Interface mutations in a minibinder against Survivin

A tyrosine on a helical stretch of Survivin, contacted by side chains from two binder helices, was the landmark of the site for this 92-residue minibinder. All structures and binding effects described here came from computation, and none was tested by experiment.

Target sequence, Survivin from Lophotrochozoa: MASRGNKQEEFGKEFDMRFIHNRLASYSDWPFGEDCSCTPEKMAKAGFFHCPTENEPDLVKCYVCLKELDGWEPSDDPWLEHKRHSGKCPFLDYCNPDCSKKMTIENFLKLEKERQIILVRKEYSNVLEQVSVYSKQARKQMEVIVNKN

Starting binder sequence: SFVERVEKELASKFISFLEEFRSETNVDDKQELMEEAIEDLVDVLKDALEEDVEDDEDDEAVQELFKHLSKIFKKLRRIIKKDDFLDIFDNN

Modelled complex:
Amino acid sequence: MASRGNKQEEFGKEFDMRFIHNRLASYSDWPFGEDCSCTPEKMAKAGFFHCPTENEPDLVKCYVCLKELDGWEPSDDPWLEHKRHSGKCPFLDYCNPDCSKKMTIENFLKLEKERQIILVRKEYSNVLEQVSVYSKQARKQMEVIVNKN
Amino acid sequence: SFVERVEKELASKFISFLEEFRSETNVDDKQELMEEAIEDLVDVLKDALEEDVEDDEDDEAVQELFKHLSKIFKKLRRIIKKDDFLDIFDNN
Repeated sequence: MASRGNKQEEFGKEFDMRFIHNRLASYSDWPFGEDCSCTPEKMAKAGFFHCPTENEPDLVKCYVCLKELDGWEPSDDPWLEHKRHSGKCPFLDYCNPDCSKKMTIENFLKLEKERQIILVRKEYSNVLEQVSVYSKQARKQMEVIVNKN
Repeated sequence: SFVERVEKELASKFISFLEEFRSETNVDDKQELMEEAIEDLVDVLKDALEEDVEDDEDDEAVQELFKHLSKIFKKLRRIIKKDDFLDIFDNN
């Protein structure tokens, strides 16, 4: 299993990925069948939805921590790979790999709070990156002006 | 109704947040206000559900409130995009 840096956020389906049936429905042309550990059902239970690209047909993303993973092998357990690559993800604290217990409303709200905080932090990080780029460009423009004869 | 009452409380919290957020100039403090708003908004819904929803339509009411809360969270993130960039470079 390979971990990747952040890519642009994109949902493969138009539905809300907080719901497992929507995550499961995102899987199309998934290369691993029923005799593998990384089936679409187990992927969805581990919080992942399918968001493939031309070069990354097995790319998945967690709807909570936004971690992107690809390079899956038939023996990979999606829950264990989630924990290995993003062990602090709140999804792992509030959900279980078996999905035999219904998530309580309280736990759903706690997970939603954590998810929204992650999203806000990402938006601020994006804004600060844009400010840094803009400040660099402004400095270069001032340097051109000062050096112009 | 229960839904209307909770939605009014959510709106009140959102308006109070907006007033504080607009008066704050420090980017890190703005981010803390946003995170606190998320906690406060979730607490509004959590407290309302703990006060015992006794009516028969609890599942539909809860789903409607989650939908409303989700719309508010989308607005919060949209505010980040518009405000922080302009505030940082606004010398007027």

The tyrosine was Y124. Binder helices 2 and 3 lay along the target from F108 to Y124, and helix 4 reached V131 and Y134. Below, R18 and all residues numbered above 100 belong to the target, and the rest to the binder. Each variant was made from, and compared with, the best design at that point, called the parent sequence.

In simulations of the complex, the K46R, F66L, F73S variant bound far less favorably than the parent sequence. K46 in helix 2 had only grazed target E106 and L109, while in helix 3, F66 had packed against F108 and L109, and F73 against Q116. The variant could not be placed reliably on the target. Losing two aromatic rings may have stripped away too much packing surface, but no single mutation could be blamed.

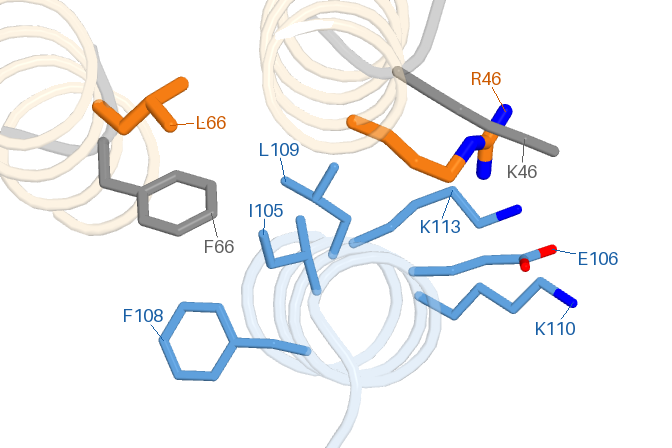
F66L and K46R laid onto the parent pose near target E106, F108 and L109, with old side chains gray, new ones orange and target residues blue. The close-ups each come from a single predicted structure, whose polar contacts are dashed; the text counts only contacts that most of the models share.

After R77F, the binder likely bound much more loosely. R77 in helix 3 had hydrogen-bonded to target Q116 and rested against L119, and no dependable pose emerged without it. Phenylalanine suits a leucine neighbor, but its ring cannot supply that hydrogen bond, which may have been part of the cost.

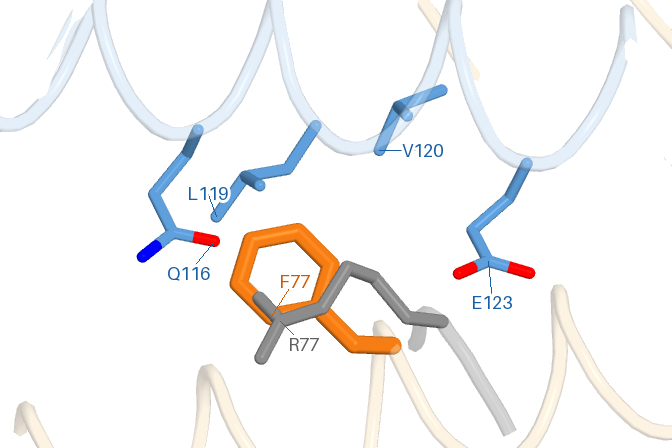
R77F laid onto the parent pose, with target Q116, L119, V120 and E123.

In our computational screen, Q31I was predicted to weaken binding greatly. Both side chains at this helix 2 position packed against target Y124, although binder E35 lost its packing on R121 in the variant. A beta-branched residue may have disturbed the local fit, but the contacts did not explain so large a drop.

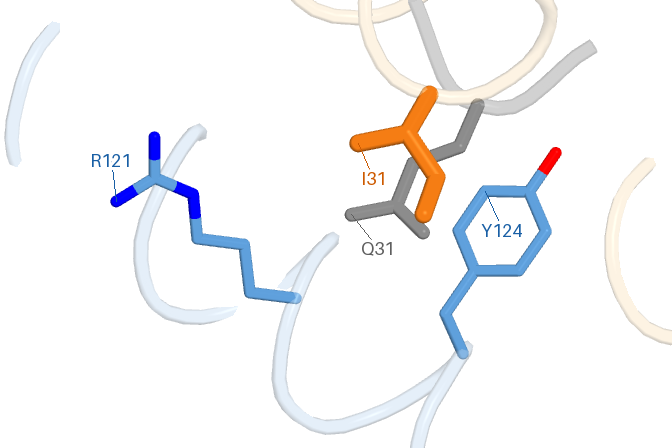
Q31I beside target R121 and Y124.

The V42A variant was modeled as a much worse binder than the parent sequence. V42 in helix 2 had sat against target L109 and K113, and the variant's placement was uncertain. Alanine was probably too short to fill the space beside the leucine and the nonpolar stem of the lysine.

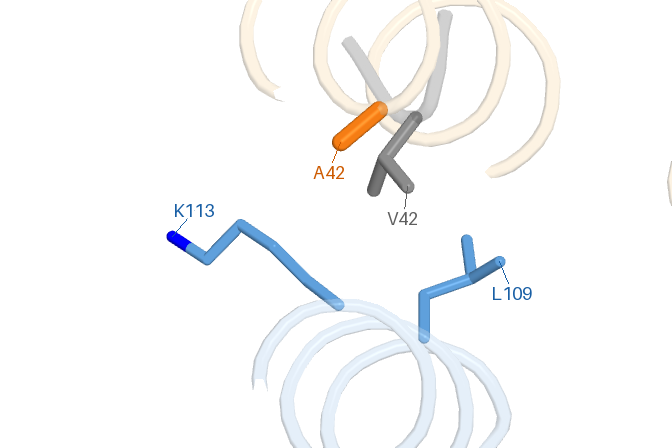
V42A laid onto the parent pose, with target L109 and K113.

The predicted affinity of the E35M, V42M, I80N variant decreased sharply. E35 in helix 2 had packed against target I117 and R121 and formed a salt bridge with the arginine. V42 had met L109 and K113, and I80 in helix 3 had covered V120, E123 and Y124. No convincing complex was found. The lost charge, the added bulk at 42 and the polar amide at 80 could each have contributed.

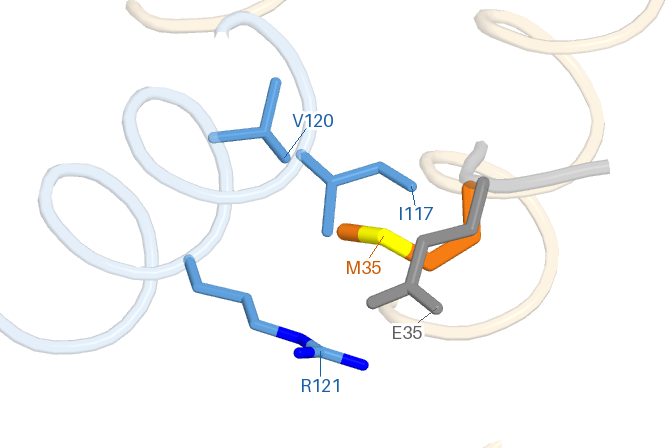
E35M with target I117, V120 and R121.

In simulations, the R77K variant bound far less favorably than the parent sequence. Lysine kept the positive charge, yet the arginine's contacts with target Q116 and L119 gave way to an unresolved interface. Since phenylalanine had also fared badly, the position seemed to depend on arginine's reach and hydrogen-bonding geometry, beyond charge or bulk alone.

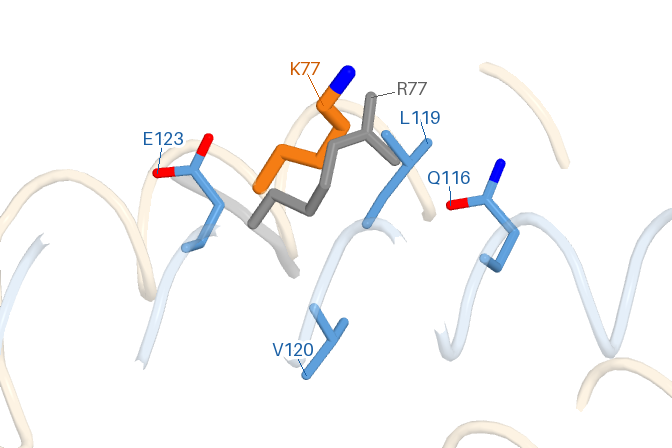
R77K laid onto the parent pose, with target Q116, L119, V120 and E123.

After V27D, the binder likely held the target much more loosely. V27 in helix 2 had packed against target Y124, whereas aspartate only brushed Y124 and L128. A carboxylate is costly to remove from water and was probably a poor partner for these aromatic and aliphatic side chains.

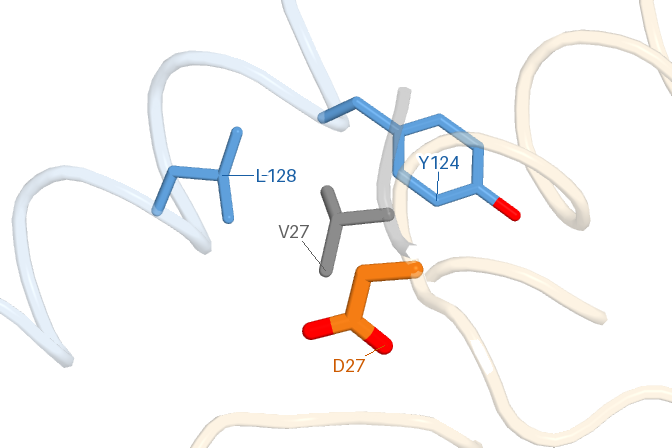
V27D beside target Y124 and L128.

Together, I38H, F66M and I80V were predicted to weaken binding greatly. I38 in helix 2 had nestled among target K113, Q116, I117 and V120. F66 had met F108 and L109, and I80 had met V120, E123 and Y124. The variant had no trustworthy pose. A polar ring at 38 or reduced packing at the other two positions could have been responsible.

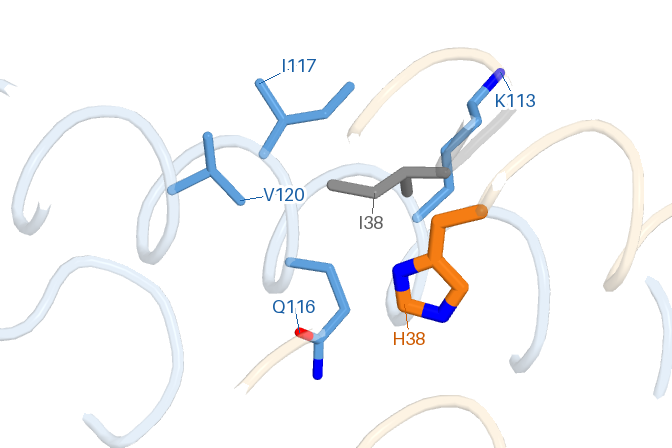
I38H laid onto the parent pose, with target K113, Q116, I117 and V120.

The I38V variant was computed to be a worse binder than the parent sequence. Valine kept the contacts with target Q116 and I117 but lost those with K113 and V120, as might follow from having one carbon fewer. Binder M34 gained packing against Y124, apparently too little to compensate.

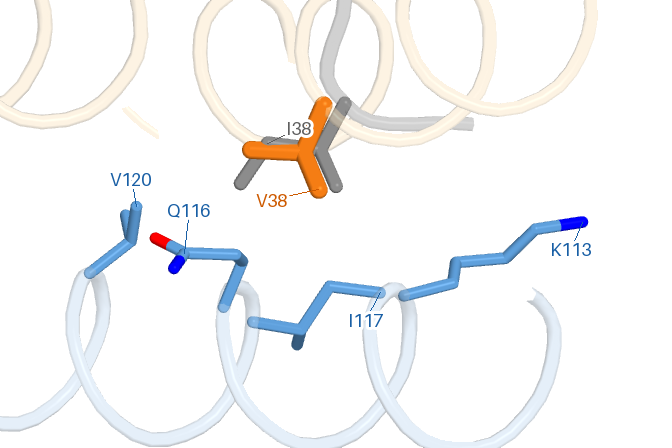
I38V with target K113, Q116, I117 and V120.

The modeled affinity of the K30M, Q31W, D84L variant fell steeply. Q31 had packed against target Y124, while its neighbor K30 had scarcely reached that ring, and loop residue D84 had only skimmed V127. The new complex was too uncertain to interpret. Tryptophan may have crowded the tyrosine, although its effect was not isolated.

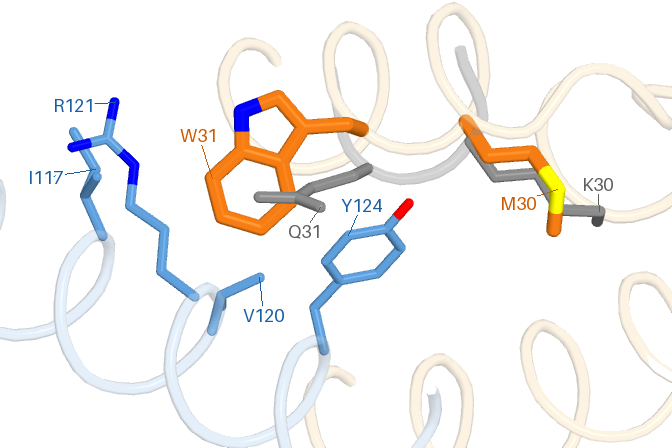
Q31W and K30M with target I117, V120, R121 and Y124.

In simulations, the E35G, S70R, D84E variant bound much less favorably than the parent sequence. E35 had supplied packing and the salt bridge to target R121, S70 in helix 3 had hydrogen-bonded to target R18, and D84 had been marginal. No reliable pose was obtained. Glycine removes the acid and tends to destabilize helices, and an arginine facing R18 invites repulsion, so either could have hurt.

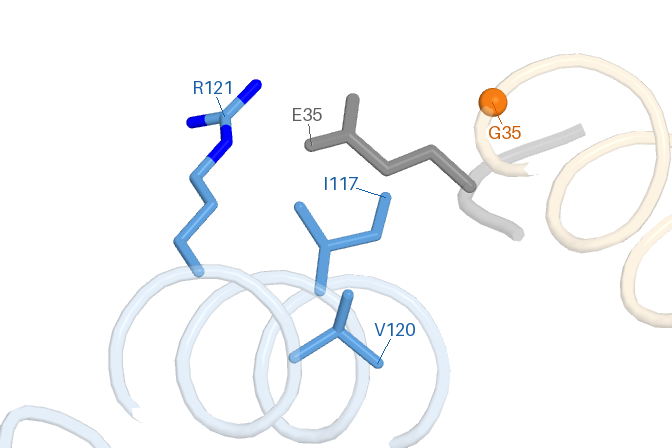
E35G laid onto the parent pose, with target I117, V120 and R121.

After E39V, F73W and F89Y, the binder likely bound far more loosely. Tryptophan preserved the packing against target Q116 and added a hydrogen bond to E112. However, V39 in helix 2 retained only a trace of the glutamate's contact with K113, and Y89 in helix 4 lost the phenylalanine's hold on V131 and Y134. The pose shifted, and binder E35 stopped packing against R121. These losses seemed to outweigh the new bond.

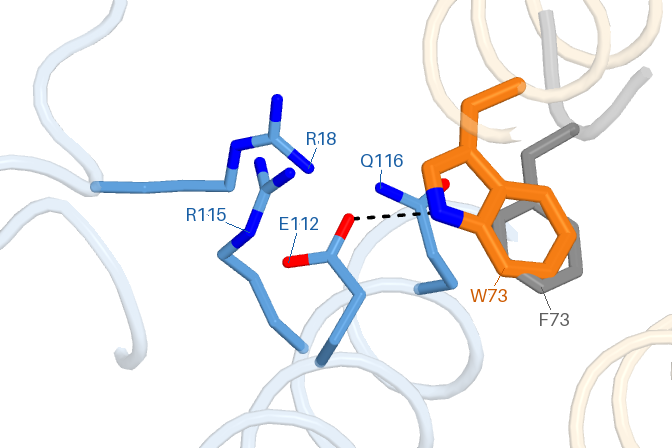
F73W with target R18, E112, R115 and Q116.

In our screen, F85P was predicted to strengthen binding. F85 in helix 4 had packed against target Y134, whereas proline made only glancing contact with Y124, V127, L128 and V131. Elsewhere, binder M34 gained packing against Y124. Proline's own contacts did not explain the gain, but it often suits the start of a helix and may have helped set the position of helix 4. This variant became the parent sequence.

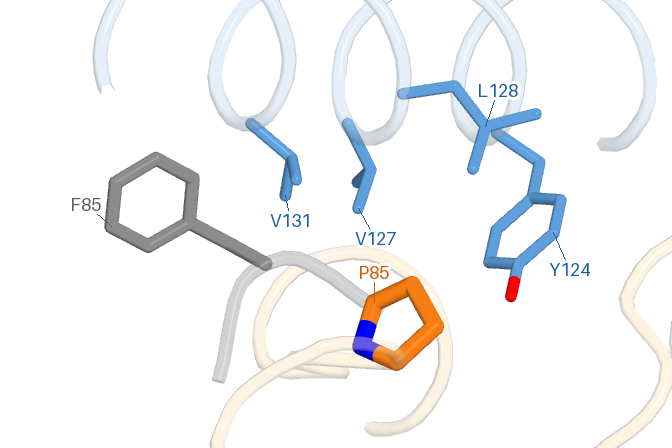
F85P with target Y124, V127, L128 and V131, the old binder laid onto the new pose.

The I38V, D83L, F89L variant was modeled as a better binder than the parent sequence. F89 had lacked steady target contact in the F85P parent, whereas L89 packed against V131, Y134 and S135. In the loop, L83 gave up the aspartate's hydrogen bond to Y124 but still lay against the ring. V38 kept K113, Q116 and I117 and lost V120. Elsewhere in the binder, V27 gained a backbone hydrogen bond to Y124, D43 a salt bridge with K113, and L76 packing against V120.

The leucines may have fitted this largely nonpolar stretch better, but credit could not be assigned. I38V alone had lowered predicted binding in the starting design, so here it was either offset or better suited to its new surroundings. All three mutations were carried forward.

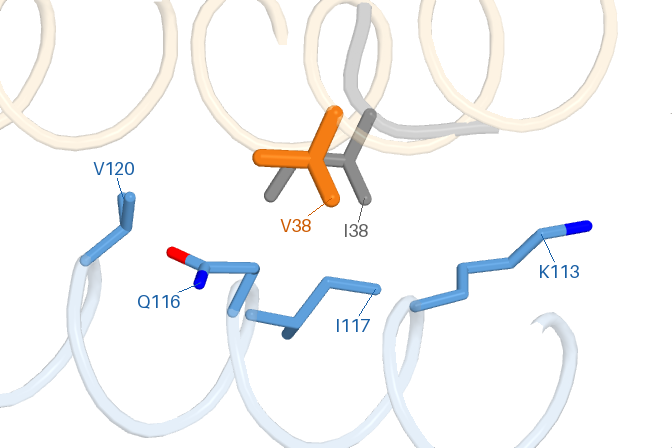
I38V among target K113, Q116, I117 and V120.

The predicted affinity of the F73W, K81F, L89M variant decreased greatly, and the parent sequence was kept. F73 had packed against target Q116, K81 in helix 3 against E123, and L89 against V131, Y134 and S135. The variant could not be docked with confidence. A larger ring at 73, loss of a positive charge near E123 and a more flexible chain at 89 were all plausible causes.

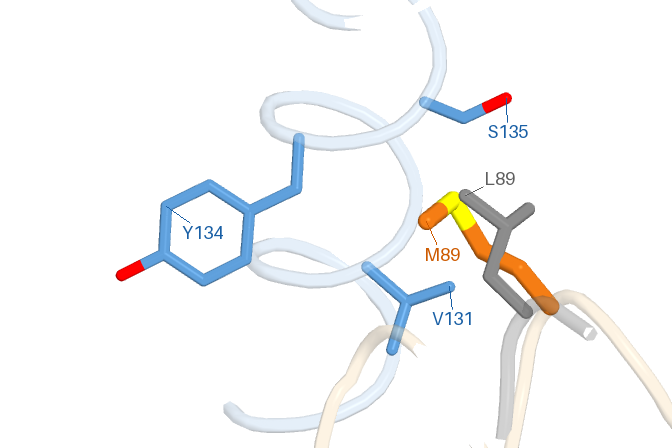
L89M with target V131, Y134 and S135.

The best design overall carried I38V, D83L, F85P and F89L and was predicted to bind better than the start. In its confidently modeled interface, P85 packed against target Q130, V131 and Y134, and L86 against Y134.

Final binder sequence: SFVERVEKELASKFISFLEEFRSETNVDDKQELMEEAVEDLVDVLKDALEEDVEDDEDDEAVQELFKHLSKIFKKLRRIIKKLDPLDILDNN

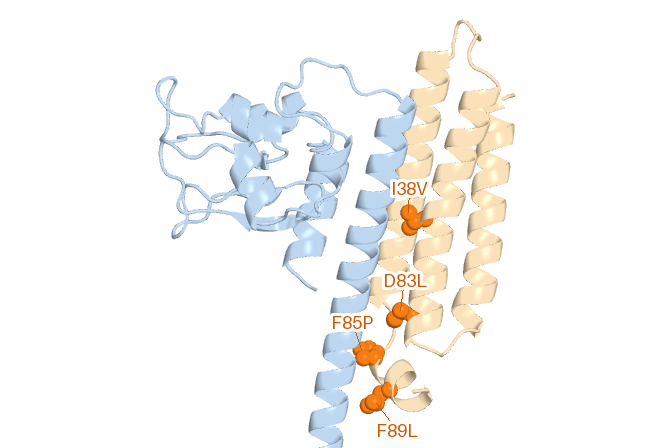
The whole final complex, with the target pale blue, the binder pale orange and side chains that differ from the start as orange spheres.

The predictions favored a mostly nonpolar strip along the target: V42 and F66 at L109, an aliphatic residue at 38 against Q116 and I117, and V27, M34, I80 and L83, along with Q31, around Y124. Toward V131 and Y134, they favored proline at 85 and, as part of a combination, leucine at 89. The favored polar pairings were binder R77 with target Q116, E35 with R121, D43 with K113, and S70 with R18.

Single mutations argued most clearly against aspartate at 27, isoleucine at 31, alanine at 42, and lysine or phenylalanine at 77. Replacing E35, F66, F73 or I80 was also disfavored, although those changes were only modeled alongside others.